Mutating a nanobody against a Seonamhaeicola protein

The target is a carboxypeptidase-like regulatory domain-containing protein from Seonamhaeicola, possibly just one domain of it: MKTIKLLLLLFFVGNSYLHAQKITGKVSSSKKGLHAVKVYLKGTAKESTTDKSGLFTIENVEPGTYTIVASYDGYKNVEKEITVEGHVTIIRLVLKEDES

The starting nanobody is: QVQLVETGGGLVQAGGSLRLSCAASGSTDDILAMGWFRQAPGKEREFVATIYWGGSSTYYADSVKGRFTISRDNGKNMVYLQMHSLKPEDTAIYYCAAASSDATGREEDYDYWGQGTQVTVSS

Predicted structure:
């Protein structure tokens, strides 16, 4: 697994000069955007908070594989593995209420 | 669901300009991104541009960077593709598309599609 990811990173670096990328997206529950959700890349200082429509942007992300986390009171945390490697990274995160 | 209707296609000379419009209607609250793809005769549909629905972040295929600009009008649920410095190789059917889940510039990421509008660039 690490070997495959390392090969992908080496290929990416060999094809172009690495540039900081951005991650954009939406956090929702039952198709409704959630306001004020904390969204961050695990193990980094990169984070954001969703707006009133549930939209977020994380700036200045180096190419690589990350675990993106959405955290919101009353909901189960969501973690998703994402790869930032190209020119488009737009992510949807779906939260579920903690329990009835 | 979401309905997309493209307008603005036509015939234009090389070096010319054209602006495509896409009107979105229906259940648009779930749209995460909207964009444009194109398909030339005998070729597969290819990515042109996409815009993040939450702001001004835009993304372009290398072949159109610096010549095409994607934009949106939130008040009208409209997405535009402004095309400048058009070349004969830009000749294609242009499709508006919308994604409600992750979008990485791949056709399979987009859930909703318009019927397409023809752009023809003559020498």
């Amino acid at each position: 697994m690490k070997t495959i990811k390392l090969l992908l990173l080496l290929f990416f670096v060999g094809n172009s000069y690495l540039h900081a990328q951005k991650i954009t997206g939406k956090v929702s529950s039952s198709k409704k955007g959630l306001h004020a959700v904390k969204v961050y890349l695990k193990g980094t200082a990169k984070e954001s908070t969703t707006d009133k429509s549930g939209l977020f942007t994380i700036e200045n992300v180096e190419p690589g594989t990350y675990t993106i986390v959405a955290s919101y009171d009353g909901y189960k945390n969501v973690e998703k593995e994402i790869t930032v490697e190209g020119h488009v990274t737009i992510i949807r995160l779906v939260l579920k209420e903690d329990e009835s | 669901q979401v309905q997309l209707v493209e307008t603005g296609g036509g015939l234009v000379q090389a070096g010319g300009s054209l602006r495509l419009s896409c009107a979105a209607s229906g259940s648009t609250d779930d749209i995460l991104a909207m964009g444009w793809f194109r398909q030339a005769p005998g070729k597969e549909r290819e990515f042109v541009a996409t815009i993040y629905w939450g702001g001004s972040s835009t993304y372009y295929a290398d072949s159109v960077k610096g010549r095409f600009t994607i934009s949106r009008d939130n008040g009208k649920n409209m997405v535009y593709l402004q095309m400048h410095s058009l070349k004969p190789e830009d000749t294609a059917i242009y499709y508006c598309a919308a994604a409600s889940s992750d979008a990485t510039g791949r056709e399979e990421d987009y859930d909703y599609w318009g019927q397409g509008t023809q752009v023809t660039v003559s020498s």

The site is a set of target strands and adjoining loops, where hydrophobic Leu55, Val88, Ile90 and Ile91 lie among positively charged Lys22, Lys26, Lys31, Lys80 and Arg92. All three of the nanobody's binding loops, CDR1 to CDR3, reach it. The structures and effects described here are model predictions, untested by experiment.

Each trial mutates the template, the best design so far, and its mutations carry forward only if they improve on it. Mutated residues are always the nanobody's, and their contact partners the target's. Numbering is sequential along each chain, not by an antibody scheme.

Trial 1 combines Asp29Gly in CDR1 with Thr104Ile and Gly105Tyr in CDR3. The Asp29 backbone hydrogen-bonds to the target's Lys26, while the other two graze Val88. The set is predicted to be severely damaging. No reliable binding pose emerges, so contacts cannot explain why.

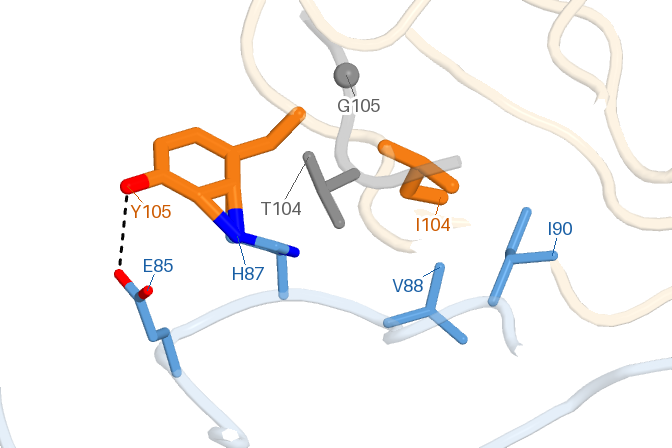
Gly105Tyr and Thr104Ile near target Val88 and Ile90, with old side chains gray, new ones orange and target residues blue. Dashes in these pictures mark polar contacts in a single prediction; only those that persist from model to model count as bonds in the text.

Trial 2 makes Leu32Phe and Asp102Ile. In CDR1, Leu32 rests against Gly25, Lys26 and Ile90 through Arg92. In CDR3, Asp102 forms a salt bridge with Lys80, touches Ile91 and hydrogen-bonds to the Arg92 backbone. The pair is expected to reduce affinity. The pose is uncertain, but crowding or lost polar bonds could be responsible.

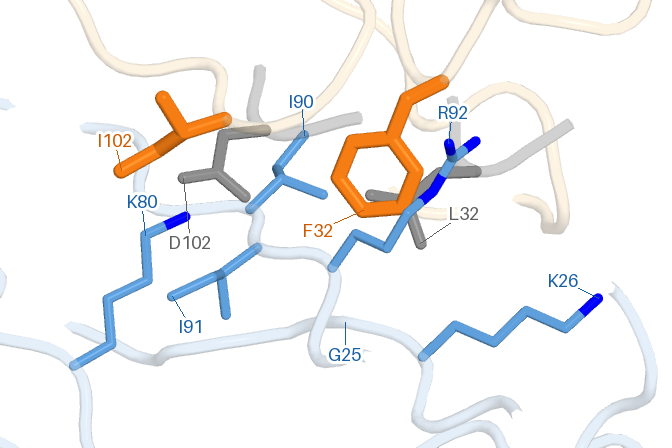
Leu32Phe and Asp102Ile with target Lys80, Ile90, Ile91 and Arg92.

Trial 3 tries Asp30Glu, Asp102Trp and Thr104Tyr. Asp30 touches Lys31 and bonds through its backbone to Arg92, Asp102 pairs with Lys80, and Thr104 brushes Val88. The mutations are expected to reduce affinity sharply. No dependable pose results; perhaps two added aromatics overfill CDR3's space.

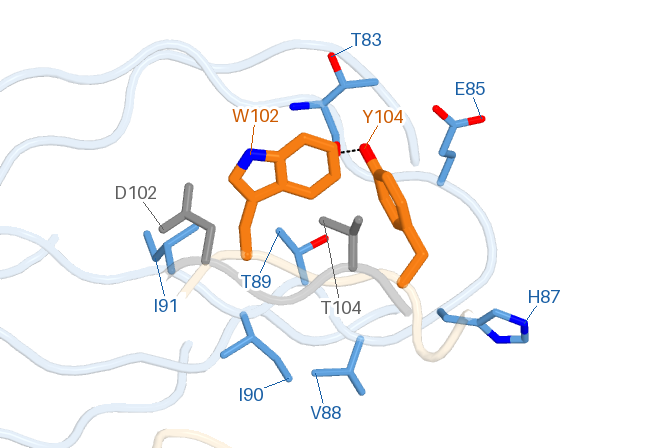
Asp102Trp and Thr104Tyr beside target His87 through Ile91.

Trial 4 pairs Tyr52Trp with Ser100His. Tyr52, in CDR2, lies against Thr24, Gly25, Leu55 and Ile90 and hydrogen-bonds to the target backbone, while Ser100, in CDR3, bonds through its own backbone to Arg92. The pair is predicted to be tolerated, with no clear gain. Tryptophan keeps the packing but loses the hydrogen bonds, and histidine keeps the backbone bond. A new salt bridge from nanobody Asp30 to Arg92 may offset the loss.

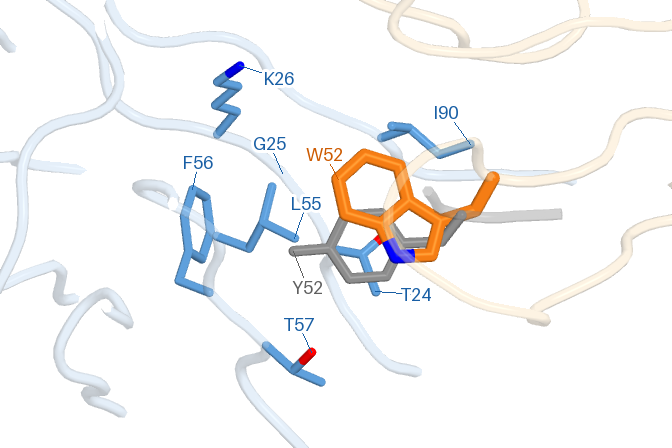
Tyr52Trp with target Thr24, Gly25, Leu55 and Ile90.

Trial 5 brings Tyr59Phe, Ser101Asp and Asp102Arg. Tyr59, in CDR2, covers Lys22, Val88 and Ile90 and hydrogen-bonds to Thr24. Ser101 hardly reaches Arg92, and Asp102 holds Lys80. Predicted to be advantageous, the trio becomes the template.

Phe59 keeps the packing without the hydroxyl's bond. Asp101 takes over the Lys80 salt bridge and pairs backbone to backbone with Arg92. Arg102 touches Ile91 and bonds to the Glu81 backbone, despite the like charge of nearby Lys80, and nanobody Arg106 gains a salt bridge with Glu85. Shifting the acid by one position may suit the target's charges better, though no mutation is isolated.

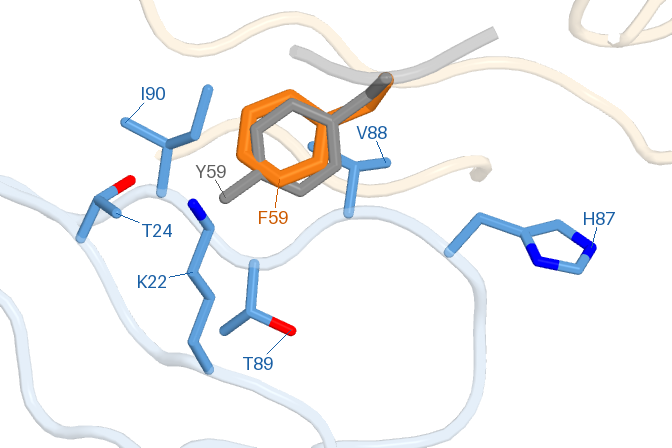
Tyr59Phe with target Lys22, Thr24, Val88 and Ile90.

Trial 6 applies Phe59Tyr, Ser100Leu and Arg102Pro, at residues contacting the Val88 patch, Arg92 and Glu81 respectively. This is predicted to be highly damaging. The model finds no convincing pose, possibly because proline restricts the CDR3 backbone.

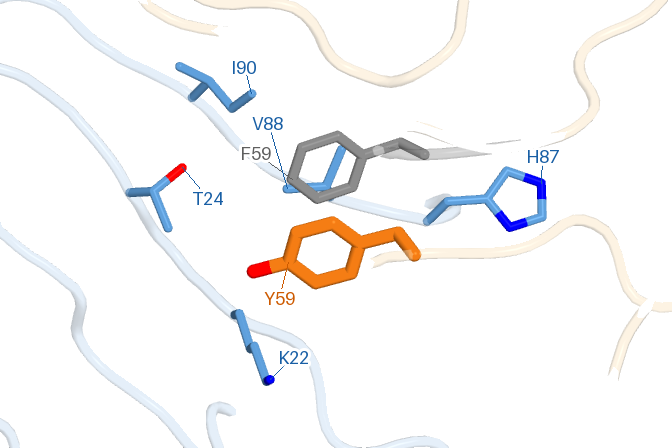
Phe59Tyr near target Lys22, Thr24, Val88 and Ile90.

Trial 7 alters CDR2 with Gly54Arg and Ser57Ala. Gly54 skims Leu55, and Ser57 skims Lys22 and Thr24. Together the mutations are expected to reduce affinity greatly. With the pose unresolved, one guess is that a long cation fits poorly beside this lysine-rich surface.

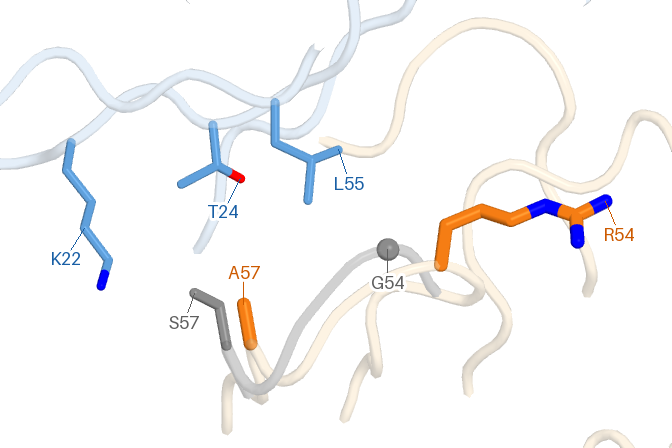
Gly54Arg and Ser57Ala with target Lys22, Thr24 and Leu55.

Trial 8 makes Asp30Leu, Arg102Lys and Thr104Val. Asp30 now forms a salt bridge with Lys31, Arg102 contacts Glu81 and Ile91, and Thr104 grazes Val88. The combination is predicted to be damaging. The nanobody shifts, Leu30 loses the salt bridge, and Lys102 gives up both of arginine's contacts, while Val104 still grazes Val88. Those losses plausibly contribute.

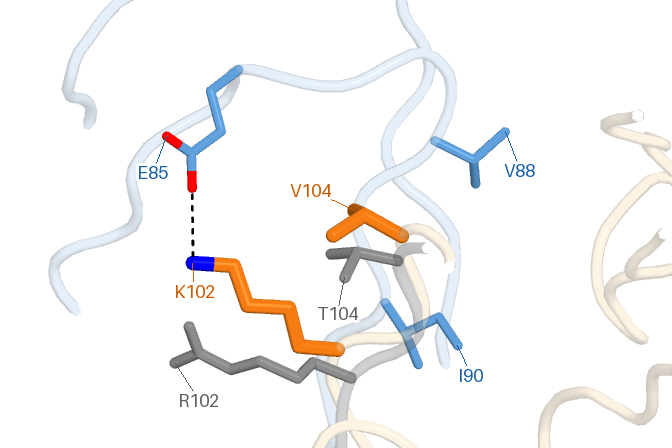
Arg102Lys and Thr104Val near target Glu85, Val88 and Ile90, with the old binder laid onto the new pose.

Trial 9 tests Tyr52Met and Gly105Ala. Tyr52 bonds to the Gly25 backbone and sits against Gly25, Leu55 and Ile90, while Gly105 just reaches Val88. The pair is expected to enhance affinity and joins the template. Met52 contacts Gly25, Lys26 and Ile90, and Ala105 stays peripheral. Nanobody Arg102 no longer sits close to Lys80, although CDR3's bonds to Glu81 and Glu85 also go. A flexible hydrophobic side chain, a stiffer loop or less repulsion could each help.

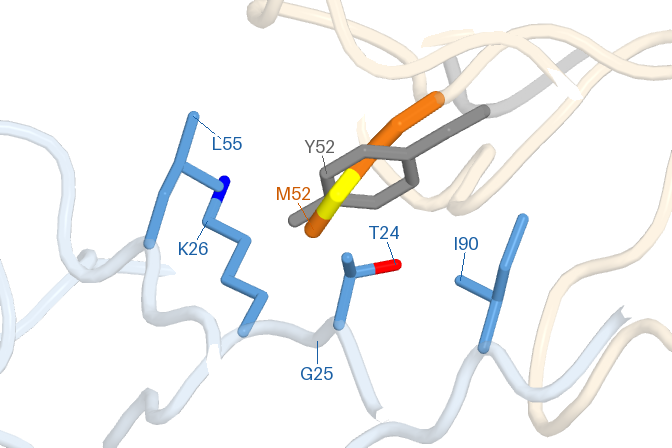
Tyr52Met with target Gly25, Lys26, Leu55 and Ile90.

Trial 10 combines Ala33Arg, at a CDR1 residue resting on Ile90, with Thr104Ile, at the edge of Val88. The result is predicted to be very damaging. No trustworthy pose remains, and arginine seems a poor match for a close hydrophobic contact.

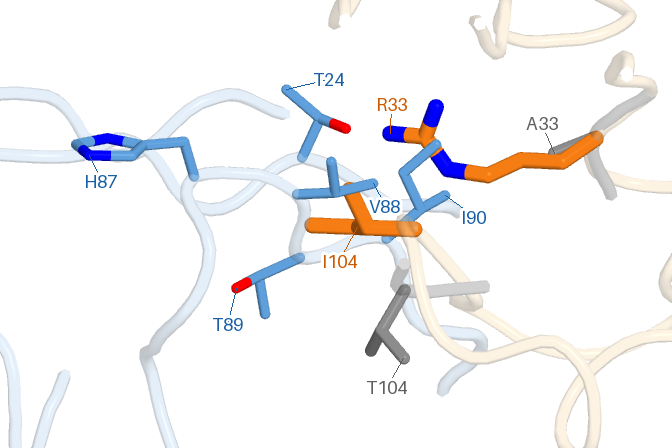
Ala33Arg and Thr104Ile laid onto the earlier pose, near target Val88 and Ile90.

Trial 11 introduces Leu32Phe and Asp101Lys. Leu32 lies along Ile90 through Arg92, and Asp101 pairs with Lys80. These are expected to reduce affinity steeply. The pose is unreliable, but lysine would turn attraction to Lys80 into repulsion, and phenylalanine may not fit.

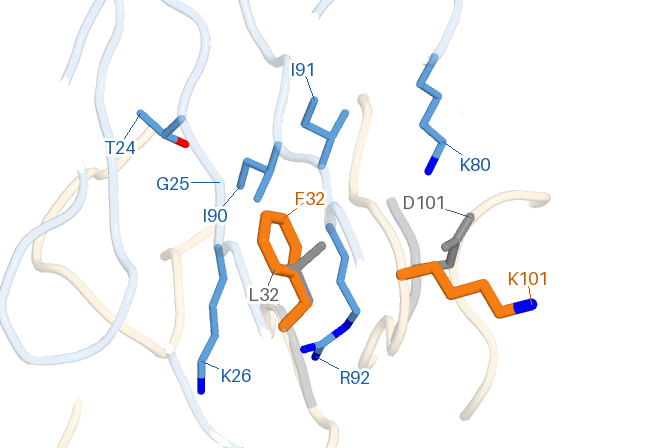
Leu32Phe and Asp101Lys laid onto the earlier pose, near target Lys80, Ile90 and Arg92.

Trial 12 pairs Phe59Tyr with Ser100Arg. Phe59 covers Lys22, Thr24, Val88 and Ile90, and the Ser100 backbone bonds to Arg92. The change is predicted to be roughly neutral, so the template stays. Tyr59 regains the Thr24 hydrogen bond and Arg100 keeps the backbone bond, while nanobody Asp101 loses its salt bridge. Gain and loss may cancel.

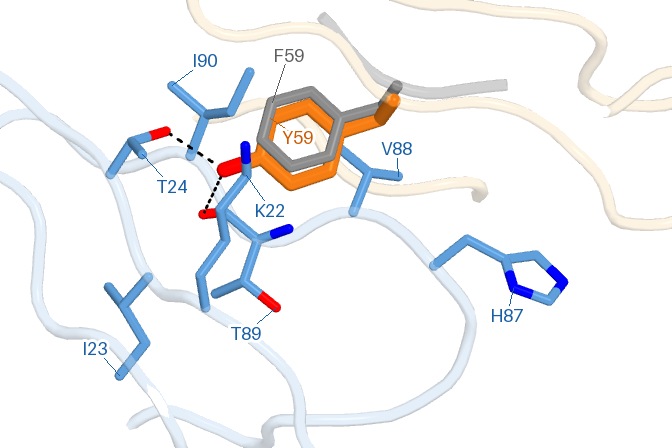
Phe59Tyr with target Lys22, Thr24, His87, Val88 and Ile90.

Trial 13 makes Leu32Tyr, Met52Ser and Ser100Gln. Leu32 spans Ile90 through Arg92, Met52 meets Gly25, Lys26 and Ile90, and Ser100 bonds to Arg92. The trio is predicted to be strongly damaging. Gln100 keeps its bond, but Tyr32 misses Ile91 and Ser52 makes no lasting contact, suggesting that lost hydrophobic packing is the cost.

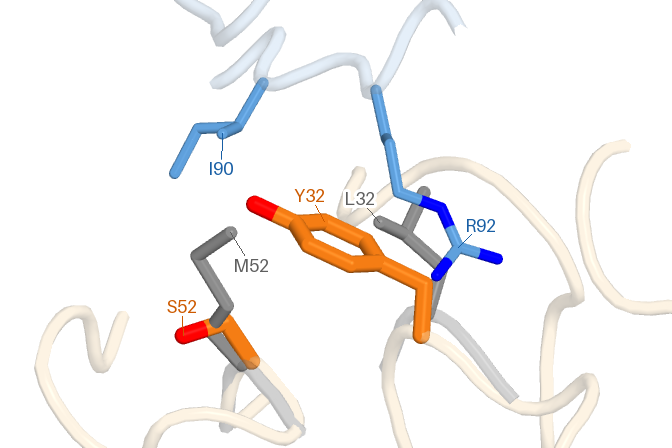
Leu32Tyr and Met52Ser near target Ile90 and Arg92, with the old binder laid onto the new pose.

Trial 14 shortens two side chains with Leu32Val and Ser57Gly. Leu32 contacts Ile90 through Arg92, while Ser57 brushes the target's Lys22, Thr24 and Thr57. A large reduction in affinity is expected. Val32 retains only Arg92, and Gly57 loses touch. Valine is probably too short to reach the isoleucines, though glycine may also loosen CDR2.

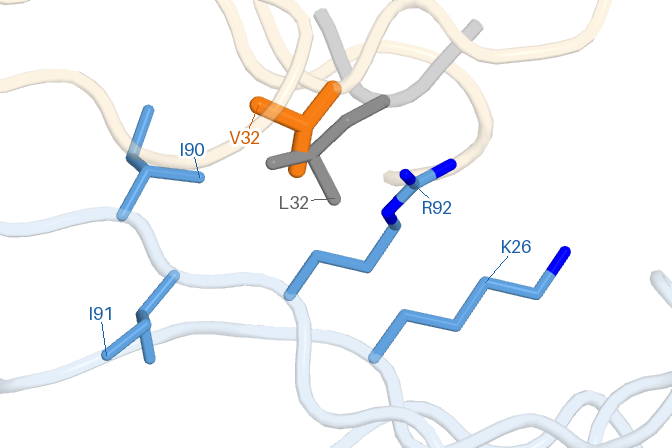
Leu32Val with target Ile90, Ile91 and Arg92.

Trial 15 tries Asp30Thr and Ala103Met. The Asp30 backbone bonds to Arg92, and Ala103, in CDR3, nestles against Ile90, bonding backbone to backbone. The pair is predicted to be severely damaging. No clear pose forms; methionine may push the paired backbones apart.

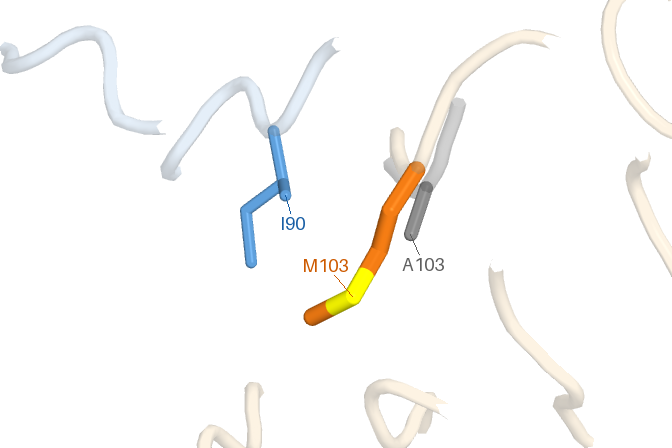
Ala103Met beside target Ile90.

Trial 16 tries Asp30Thr and Gly54Ala, at residues that bond to Arg92 and skim Leu55 respectively. This is predicted to be advantageous, and both enter the template. Thr30 keeps the backbone bond, and Ala54 settles against Leu55, where its methyl plausibly adds useful packing. Elsewhere, nanobody Asp62, Arg102 and Arg106 gain contacts with His87, Ile91 and Glu85 respectively. Since Asp30Thr is acceptable here, Ala103Met is the likelier culprit in trial 15.

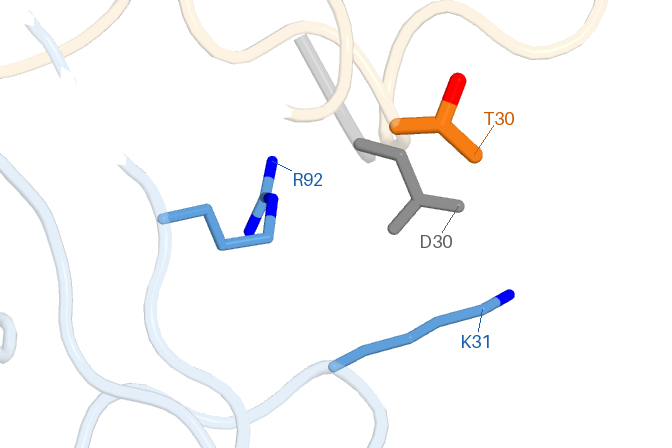
Asp30Thr with target Lys31 and Arg92.

Trial 17 combines Phe59Ser with Thr104Tyr. Phe59 covers Lys22, Thr24, Val88 and Ile90, while Thr104 grazes Val88 and Thr89. The mutations are expected to reduce affinity markedly. Ser59 bonds to the His87 backbone but keeps only Val88 of the ring's partners. Tyr104 gains Thr89 and Ile91, apparently too little to compensate.

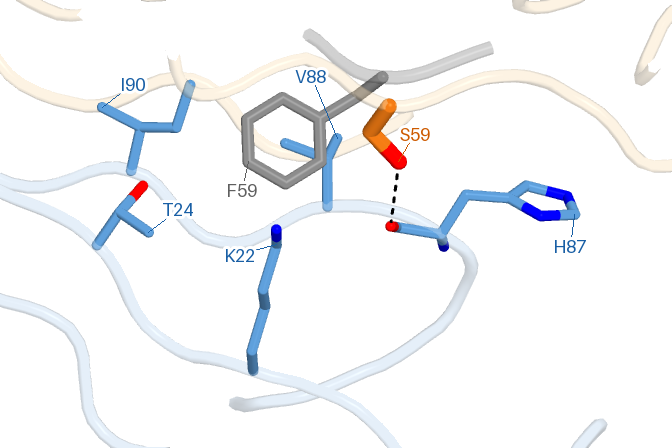
Phe59Ser with target Lys22, His87, Val88 and Ile90.

Trial 18 makes Leu32Tyr, over Ile90 through Arg92, and Gly55Ser, at a CDR2 glycine lightly touching the target's Leu55. The pair is predicted to be highly damaging. No firm pose is available to explain it, though the result fits a preference for leucine at nanobody position 32.

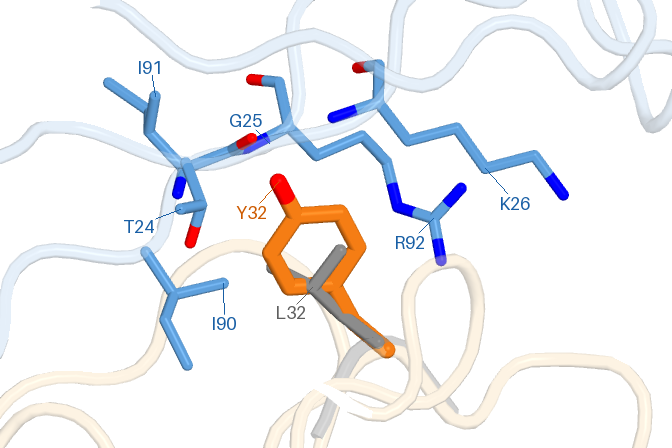
Leu32Tyr laid onto the earlier pose, near target Ile90, Ile91 and Arg92.

Trial 19 tests Thr50Ser in CDR2 with Ala103Arg. Thr50 scarcely meets Ile90, whereas Ala103 both touches it and bonds to its backbone. These are expected to reduce affinity drastically. The pose is indeterminate, but arginine, like methionine, may be too large for alanine's place.

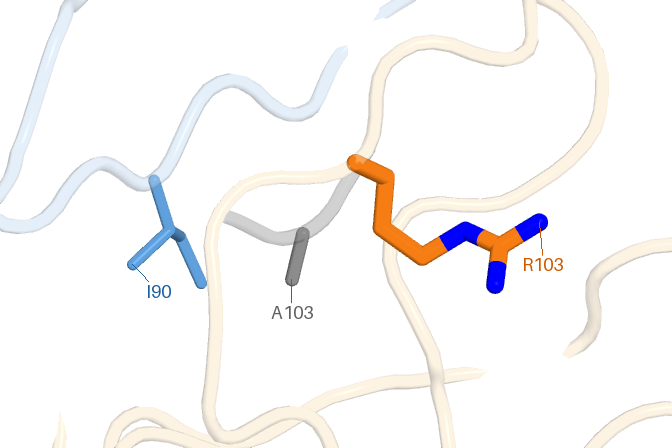
Ala103Arg laid onto the earlier pose, beside target Ile90.

The best design is the template from trial 16. It carries Asp30Thr, Tyr52Met, Gly54Ala, Tyr59Phe, Ser101Asp, Asp102Arg and Gly105Ala, which together are expected to enhance affinity greatly over the start.

Its sequence is: QVQLVETGGGLVQAGGSLRLSCAASGSTDTILAMGWFRQAPGKEREFVATIMWAGSSTFYADSVKGRFTISRDNGKNMVYLQMHSLKPEDTAIYYCAAASDRATAREEDYDYWGQGTQVTVSS

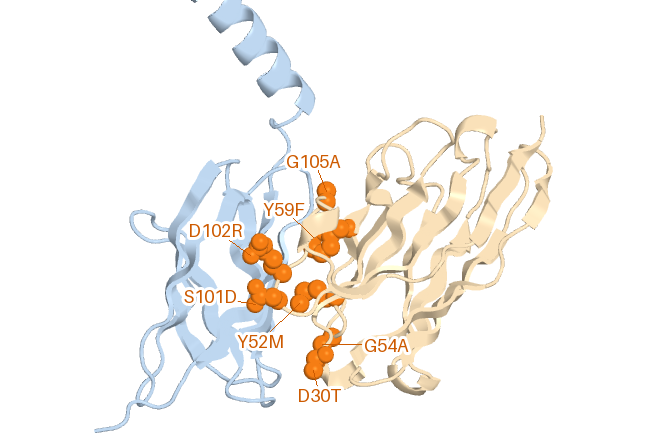
The final complex, with the target pale blue, the nanobody pale orange and side chains that differ from the start as orange spheres.

Against this target, the predictions favor a close hydrophobic fit around its Ile90. The nanobody supplies this with leucine at 32, alanine at 33 and 103, methionine at 52 and an aromatic ring at 59, while alanine at 54 reaches the target's Leu55. They also favor CDR3 pairing its backbone with the target's Arg92 and Ile90 through positions 101 and 103. Around that core, nanobody Asp29, Asp101 and Arg106 meet opposite charges on target Lys31, Lys80 and Glu85, and nanobody Arg102 rests on Ile91. Nanobody positions 30 and 100 bond through their backbones and accept some variety.

The predictions disfavor nanobodies that replace Leu32, put bulk at 33 or 103, shrink 52 or 59 to serine, or place arginine at 54, lysine at 101 or proline at 102. Because every trial changes several residues at once, each of these preferences remains an inference.